The target was the J domain of the chaperone protein DnaJ from Buchnera aphidicola subsp. Cinara cedri.

Target sequence: DYYTTLNISNTASQLDIKRAYKKLAIKYHPDRNQGNKTAEEKFKKIKQAYEILSDTKKRNLYDQYG

Starting nanobody, numbered sequentially along the chain: DVQLVESGGGLVQPGGSLRLSCAASGFTFRYYSMGWFRQAPGKEREFIGAIKAGGGTAFYAVSEKGRFTISRDNSKNTLYLQMNSLRPEDTAVYYCAASVVSTSKAPAYSYWGQGTLVTVSS

Modelled complex:
């Protein structure tokens, strides 16, 4: 669940989504977690969640069919 | 610009096999679920199966019963459909499609290829 991945509500605003993404991206960035496989996987999941939720059309499709 | 380009279609005899490829560009391939659909002449578009984003699991329409296998290679931005034990009723144009969700529902798919024709005939 992309909302769970970003630790936000499914009613979150676009601003909330961006803010949550930035916080998690800094925490799990490869530069700060070199060699940490778990952090690497979390970073990939965080980027995927943001890619989908930050685009209103993609988010609407995700909410409707997901 | 997003592109999905199918290839590998052609004429094959009943009982034969074909592998279709779908080359993707213009988006982050691994973030999308990918699906295969087909449309026979005079019929509605039919869901074949889909594979989840990332290194995801595939699922299939009940009618395919293990004859088709969907796979993806995220390093090559390519989706595959392996079709075995082909029958004349498999004759159709085959389309790959991309969606932000893993689903059998065609309207959920944002990007579509132009299709590749598969003809199964003696």
């Amino acid at each position: 669940d992309y909302y769970t991945t970003l630790n936000i509500s499914n009613t979150a605003s676009q601003l909330d989504i961006k803010r949550a993404y930035k916080k998690l991206a800094i925490k799990y960035h490869p530069d700060r977690n070199q060699g940490n496989k778990t952090a690497e996987e979390k970073f990939k999941k965080i980027k995927q969640a943001y890619e989908i939720l930050s685009d209103t059309k993609k988010r609407n499709l995700y909410d409707q069919y997901g | 610009d997003v592109q999905l380009v199918e290839s590998g279609g052609g004429l094959v005899q009943p009982g034969g096999s074909l592998r279709l490829s779908c080359a993707a560009s213009g988006f982050t391939f691994r973030y999308y679920s990918m699906g295969w659909f087909r449309q026979a002449p005079g019929k509605e578009r039919e869901f074949i199966g889909a594979i989840k984003a990332g290194g995801g699991t595939a699922f299939y329409a009940v009618s395919e019963k293990g004859r088709f296998t969907i796979s993806r290679d995220n390093s090559k931005n390519t989706l595959y459909l392996q079709m075995n034990s082909l029958r004349p009723e498999d004759t159709a144009v085959y389309y790959c499609a991309a969606s932000v969700v893993s689903t059998s529902k065609a309207p959920a798919y944002s990007y579509w290829g132009q299709g590749t024709l598969v003809t199964v005939s003696s």

All structures and effects on binding below are estimates from a prediction model, and none was measured.

## Variant 1: V100Y

The thing to know about V100Y, in the binder's CDR3 loop, is that it was predicted to weaken the interaction. It replaced a compact, branched side chain with a large aromatic one. Neither this variant nor the starting design could be placed reliably on the target, so no contact could be blamed. The starting design remained the current lead.

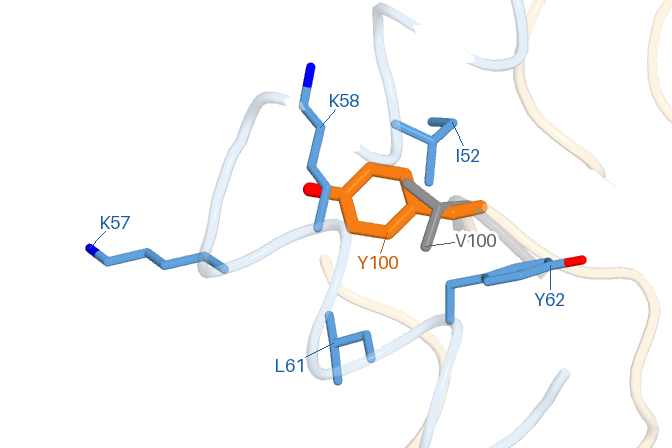
V100Y with target residues I52, K57, K58, L61 and Y62, showing the old side chain in gray, the new one in orange and the target's residues in blue. Throughout, dashed lines are the polar contacts of just the one model drawn; the text counts only contacts that most of the models share.

## Variant 2: A108G

With A108G in CDR3, the binder was expected to bind less strongly. Glycine removes a methyl group and frees the backbone, which may have loosened the loop, although the binding geometry was too uncertain to tell. Alanine stayed.

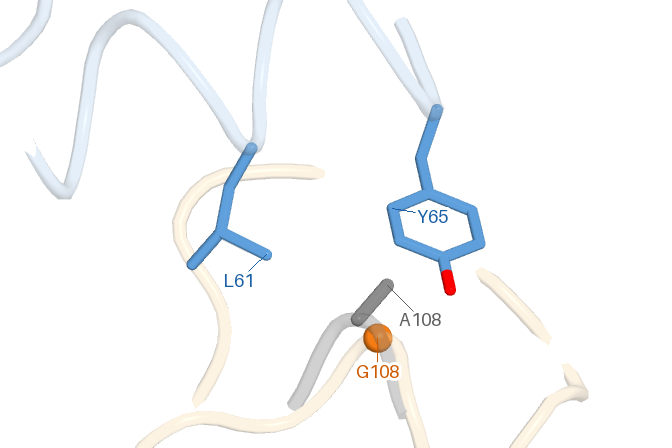
A108G with target residues L61 and Y65.

## Variant 3: Y31H

Incorporating Y31H into CDR1 reduced the predicted affinity. Histidine offered a smaller, more polar ring than tyrosine. With no dependable complex before or after, contacts could not explain the loss, and the mutation was dropped.

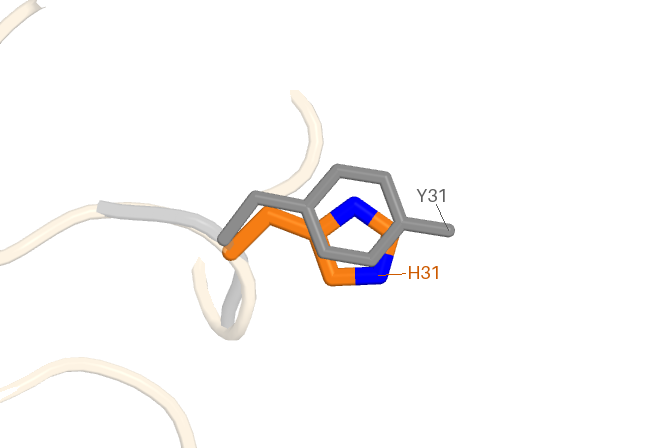
Y31H, with the old binder laid onto the new pose and no target residue near enough to draw.

## Variant 4: Y32P

For Y32P, the model expected binding to fall. Proline removed an aromatic ring and its hydroxyl from CDR1 while restricting the backbone. Either change could have mattered, but the binder's placement remained unresolved. Tyrosine was retained.

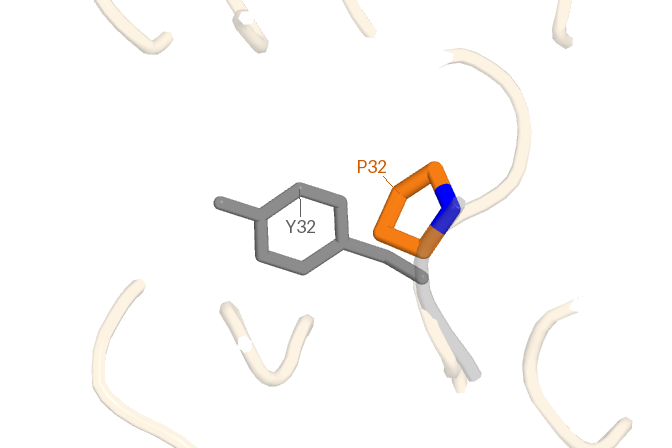
Y32P, with the old binder superimposed on the new pose and no target residue within drawing range.

## Variant 5: P107D

P107D was likely detrimental to binding relative to the current lead, according to the model. It exchanged a rigid CDR3 proline for a more flexible, negatively charged aspartate. No trustworthy contacts were available to separate those effects, and the variant was set aside.

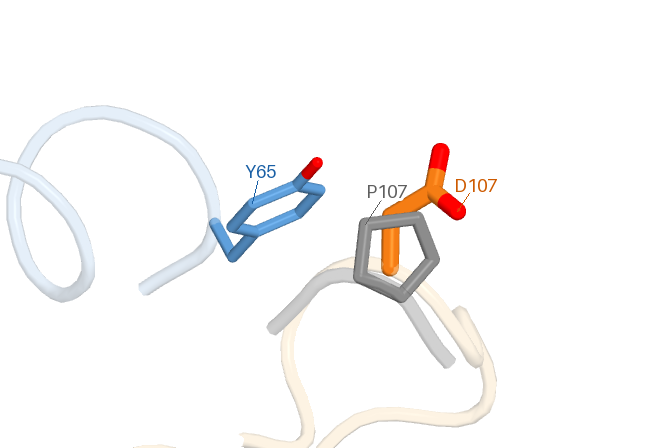
P107D with target residue Y65.

## Variant 6: Y31V

Set against the current lead, Y31V came out worse in predicted binding. Valine is hydrophobic but lacks the reach and flat face of tyrosine. That may have mattered at this CDR1 position, though neither complex was clear enough to show it. The lead was unchanged.

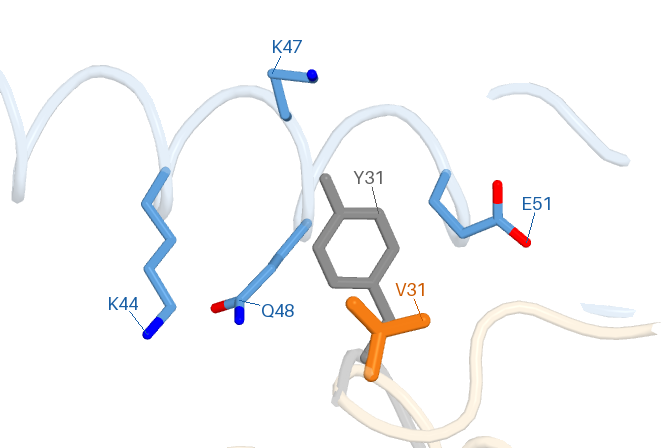
Y31V with target residues K44, K47, Q48 and E51.

## Variant 7: V101G

The main point about V101G is that it weakened the modelled interaction. Removing this CDR3 side chain could have cost both hydrophobic surface and loop rigidity, but the binder's orientation was again uncertain. The starting design was still the current lead.

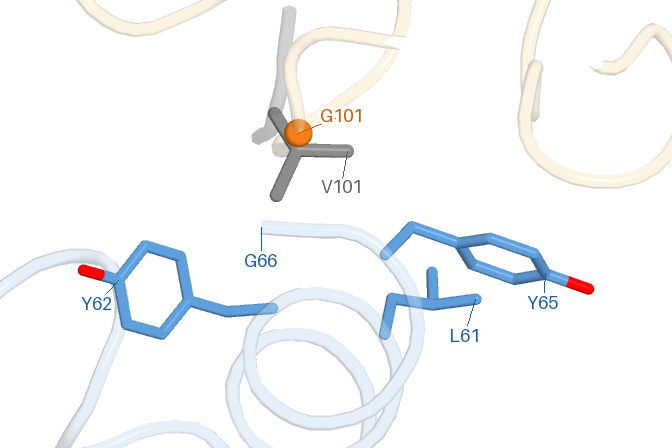
V101G with target residues L61, Y62, Y65 and G66.

## Variant 8: Y31F

Once it carried Y31F, the binder was predicted to bind more strongly. It also took up a well-defined position on the target. In CDR1, F31 rested against the target's helical residues K47, Q48 and E51 and made a backbone hydrogen bond to Q48.

Phenylalanine is tyrosine without the hydroxyl. Even charged and polar residues have hydrocarbon stems, and a plain ring plausibly suited that surface better than the more polar tyrosine and histidine or the shorter valine. This variant became the current lead.

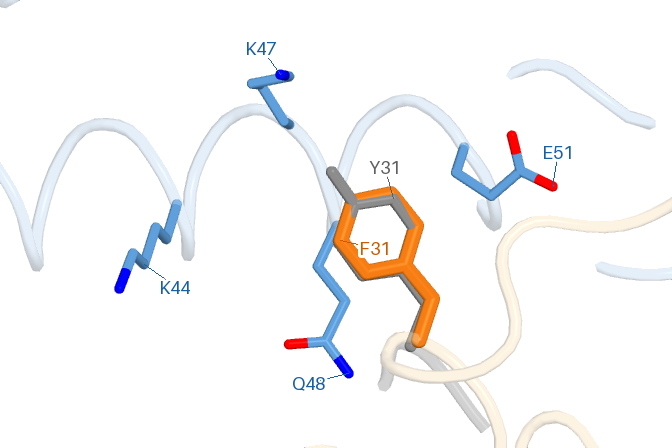
Y31F with target residues K44, K47, Q48 and E51.

## Variant 9: F31Y and P107K

Introducing F31Y together with P107K lowered the computed affinity. The restored Y31 still lay against target Q48 and E51, but lost the contact with K47 and the backbone hydrogen bond to Q48. In CDR3, P107 had only grazed target L61 and Y65, whereas K107 leaned on Y65. The losses at position 31 agreed with the earlier preference for phenylalanine, but the lysine's own effect could not be separated out. Neither mutation was kept.

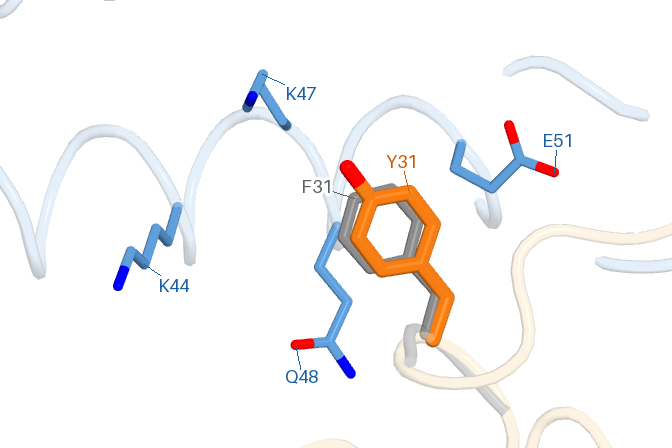
F31Y with target residues K44, K47, Q48 and E51.

## Variant 10: Y32E and A108F

For Y32E combined with A108F, the model expected binding to fall sharply. In the current lead, binder Y32 formed hydrogen bonds to target E51 and K58, and binder A108 sat against target Y65. The variant no longer had a reliable placement. Glutamate may have been repelled by E51, or phenylalanine may have been too large for the space beside Y65. Both mutations were discarded, with their separate effects unknown.

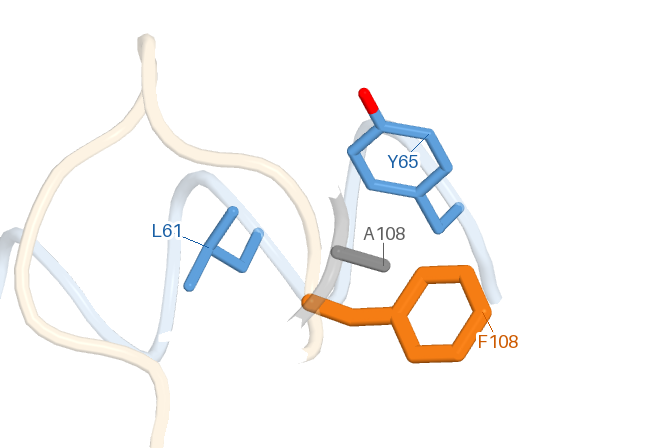
A108F with target residues L61 and Y65, the variant laid onto the earlier design's pose.

## Variant 11: R30S

Relative to the current lead, R30S was predicted to be highly beneficial for binding. The CDR1 arginine had held its positive charge near target K47, which is also positive. The small, neutral serine made no consistent contact with the target, so the gain most likely came from relieving repulsion. A mutation can thus help without adding a contact of its own. The new lead carried R30S and Y31F.

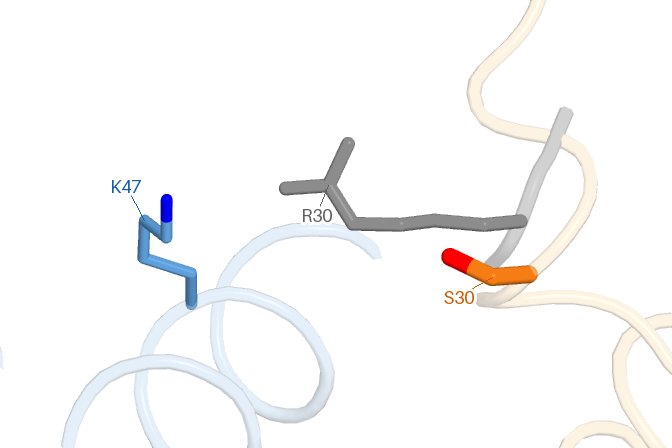
R30S with target residue K47.

## Variant 12: T28N and V100D

Compared with the current lead, the pair T28N and V100D was far worse in modelled binding. T28 in CDR1 had only brushed target E51, while V100 in CDR3 had nestled among target I52, K58, L61 and Y62. Afterwards, the model could not settle on a complex. Burying a charged aspartate in that largely hydrophobic patch seemed the likelier problem, although neither mutation was tested alone. Both were dropped.

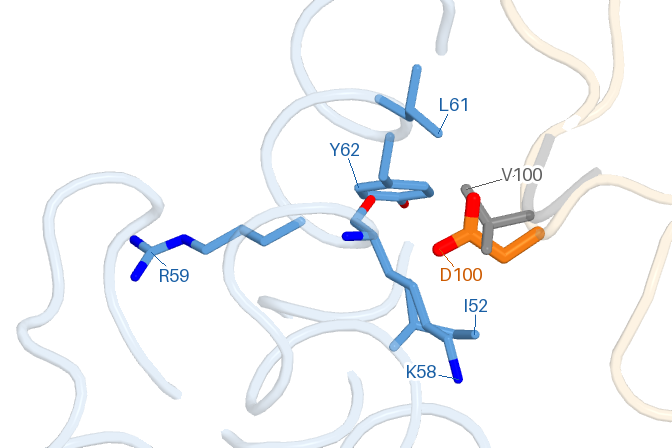
V100D with target residues I52, K58, R59, L61 and Y62, the variant overlaid on the earlier design's pose.

## Variant 13: K105Y

What mattered about K105Y was that it greatly weakened the predicted interaction. Both the old lysine and the new tyrosine in CDR3 lay against target Y65, so the contacts did not explain the drop. Pairing one aromatic ring with another was evidently no guarantee of improvement, and lysine stayed.

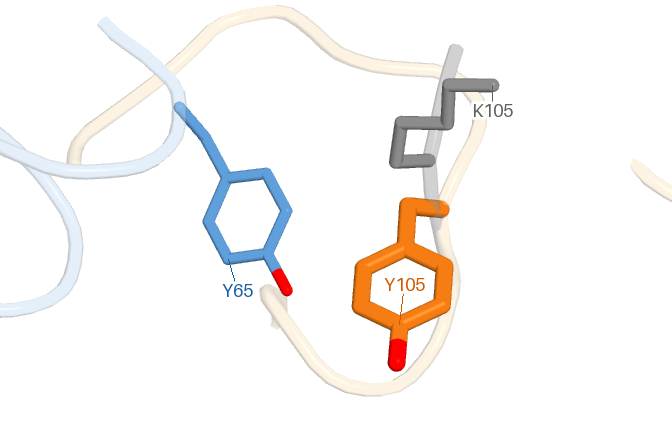
K105Y with target residue Y65.

## Variant 14: V101W

With V101W, the binder was expected to bind much less strongly. The CDR3 valine had fitted against Y65 and G66 at the end of the target chain, whereas the tryptophan variant had no dependable binding geometry. Its bulky rings may have been hard to accommodate. Since glycine had also fared worse in the starting design, a medium-sized side chain seemed to suit this position. Valine was retained.

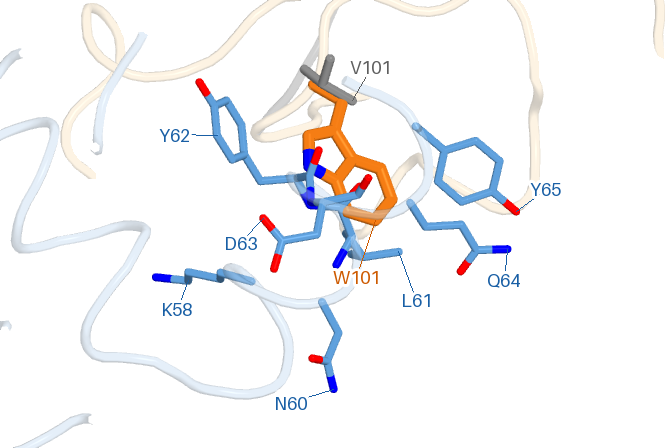
V101W with target residues including L61, Y62, Q64 and Y65, the variant laid onto the earlier design's pose.

## Variant 15: A53L

Incorporating A53L into CDR2 cut the predicted affinity substantially. Alanine had scarcely reached target Q48. Leucine made fuller contact with it, but the backbone hydrogen bond between binder F31 and that same glutamine disappeared. The larger side chain may have displaced Q48 or the neighbouring CDR1 loop, gaining a local contact at the expense of a more useful one. The mutation was not kept.

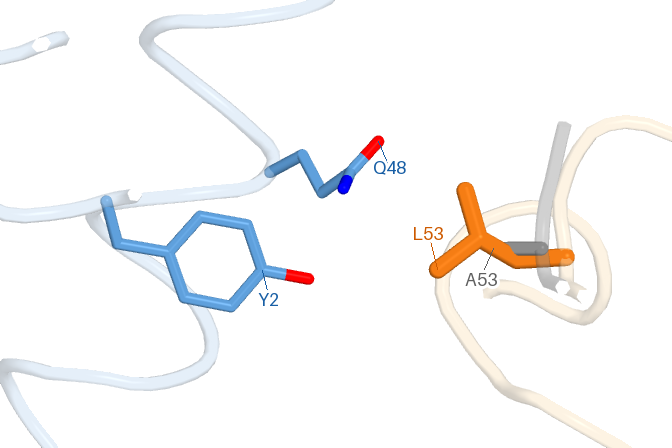
A53L with target residues Y2 and Q48.

## Variant 16: F31V

For F31V, the model expected a steep fall in binding. F31 had spanned target K47, Q48 and E51 and made the backbone hydrogen bond to Q48. With valine, the binder could no longer be positioned with confidence. As with Y31V, a short branched side chain appeared to be a poor substitute for a ring, so phenylalanine stayed.

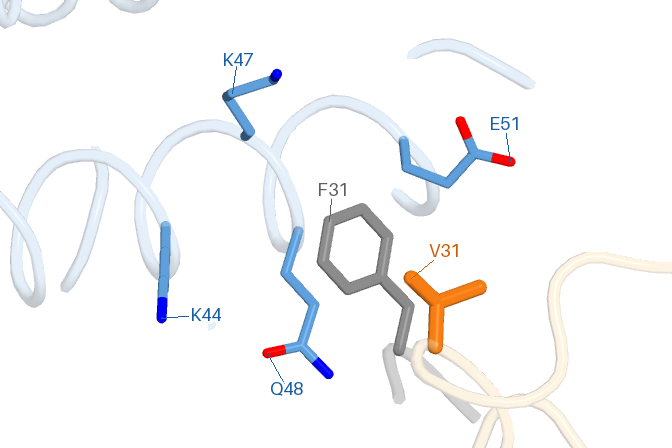
F31V with target residues K44, K47, Q48 and E51.

## Variant 17: F31I and Y111H

Together, F31I and Y111H were predicted to be very detrimental to binding relative to the current lead. They replaced both the CDR1 ring lying along target K47, Q48 and E51 and a CDR3 tyrosine that just skimmed target K58. No reliable complex remained. The valine results made isoleucine, which branches similarly, the stronger suspect, but a contribution from histidine could not be excluded. Neither was carried forward.

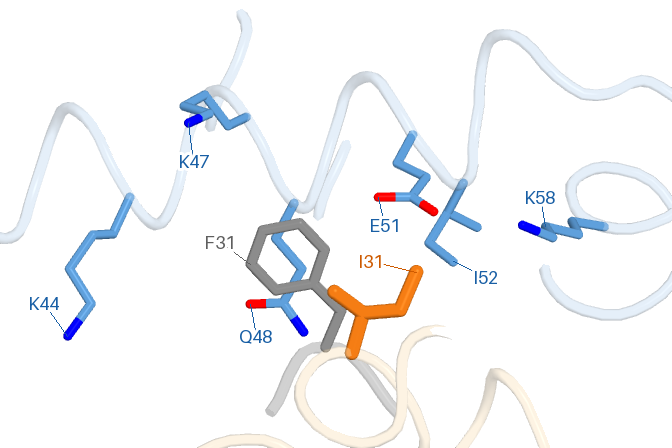
F31I with target residues K44, K47, Q48, E51, I52 and K58.

## Variant 18: S110L and Y111E

Set against the current lead, S110L with Y111E came out better in predicted binding. In CDR3, S110 had made only glancing contact with target L61, whereas L110 lay across K57, K58 and L61. Y111 had skimmed target K58, and E111 made no persistent target contact. Binder Y32 also gained packing against target K58.

Leucine plausibly extended the hydrophobic contact over L61 and the lysine stems. Glutamate might have complemented the nearby positive charges from a distance, or made room for Y32. Neither mutation could be credited alone, and both were kept.

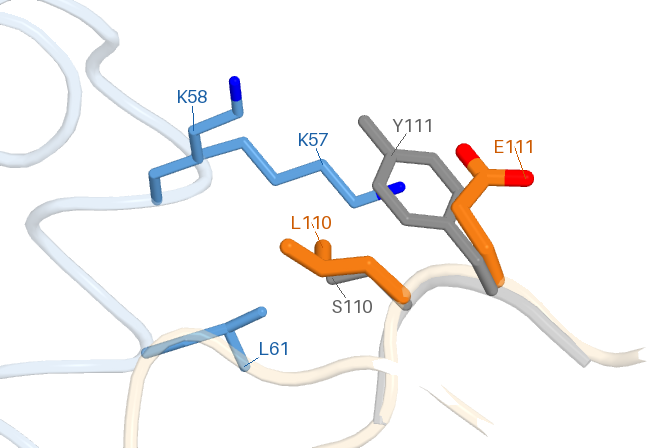
S110L and Y111E with target residues K57, K58 and L61.

## The best design and what the target favored

The best design overall carried R30S, Y31F, S110L and Y111E. It had a confidently modelled interface and was predicted to bind far better than the starting nanobody.

Final sequence: DVQLVESGGGLVQPGGSLRLSCAASGFTFSFYSMGWFRQAPGKEREFIGAIKAGGGTAFYAVSEKGRFTISRDNSKNTLYLQMNSLRPEDTAVYYCAASVVSTSKAPAYLEWGQGTLVTVSS

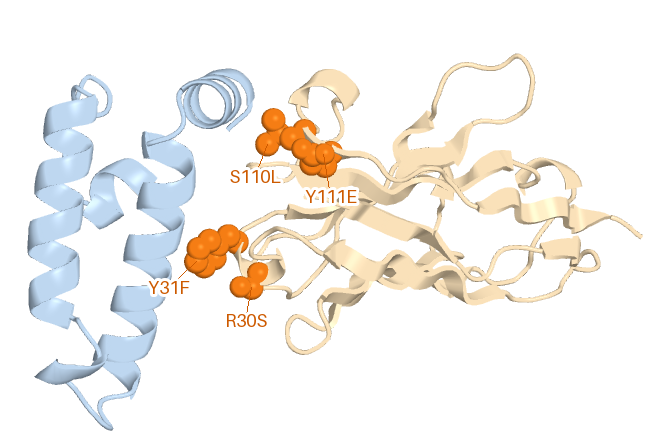
The whole final complex, with the target in pale blue, the binder in pale orange and the side chains that differ from the start as orange spheres.

In CDR1, the predictions favored neighbouring aromatic residues on this helical target surface. Binder F31 laid a nonpolar ring along target K47, Q48 and E51, with a backbone hydrogen bond to Q48. Binder Y32 rested against target E51, I52 and K58 and hydrogen-bonded to E51 and K58. At position 30, a small neutral residue was much preferred to an arginine near target K47.

In CDR3, they favored small to medium hydrophobic side chains. V100 sat among target I52, K58, L61 and Y62, V101 met target Y62, Y65 and G66, and A108 lay against target Y65. L110, tested only alongside E111, covered target K57, K58 and L61. Binder K105 also rested on Y65 and was strongly preferred to tyrosine.

The predictions argued against valine or a polar ring at binder position 31, proline at 32, glycine at 101 or 108, and aspartate at 107. Negative charge at 32 or 100 also looked risky, though that evidence came only from paired mutations. Extra bulk at 53, 100 or 101 was disfavored, so the safer choice at those positions was a compact side chain.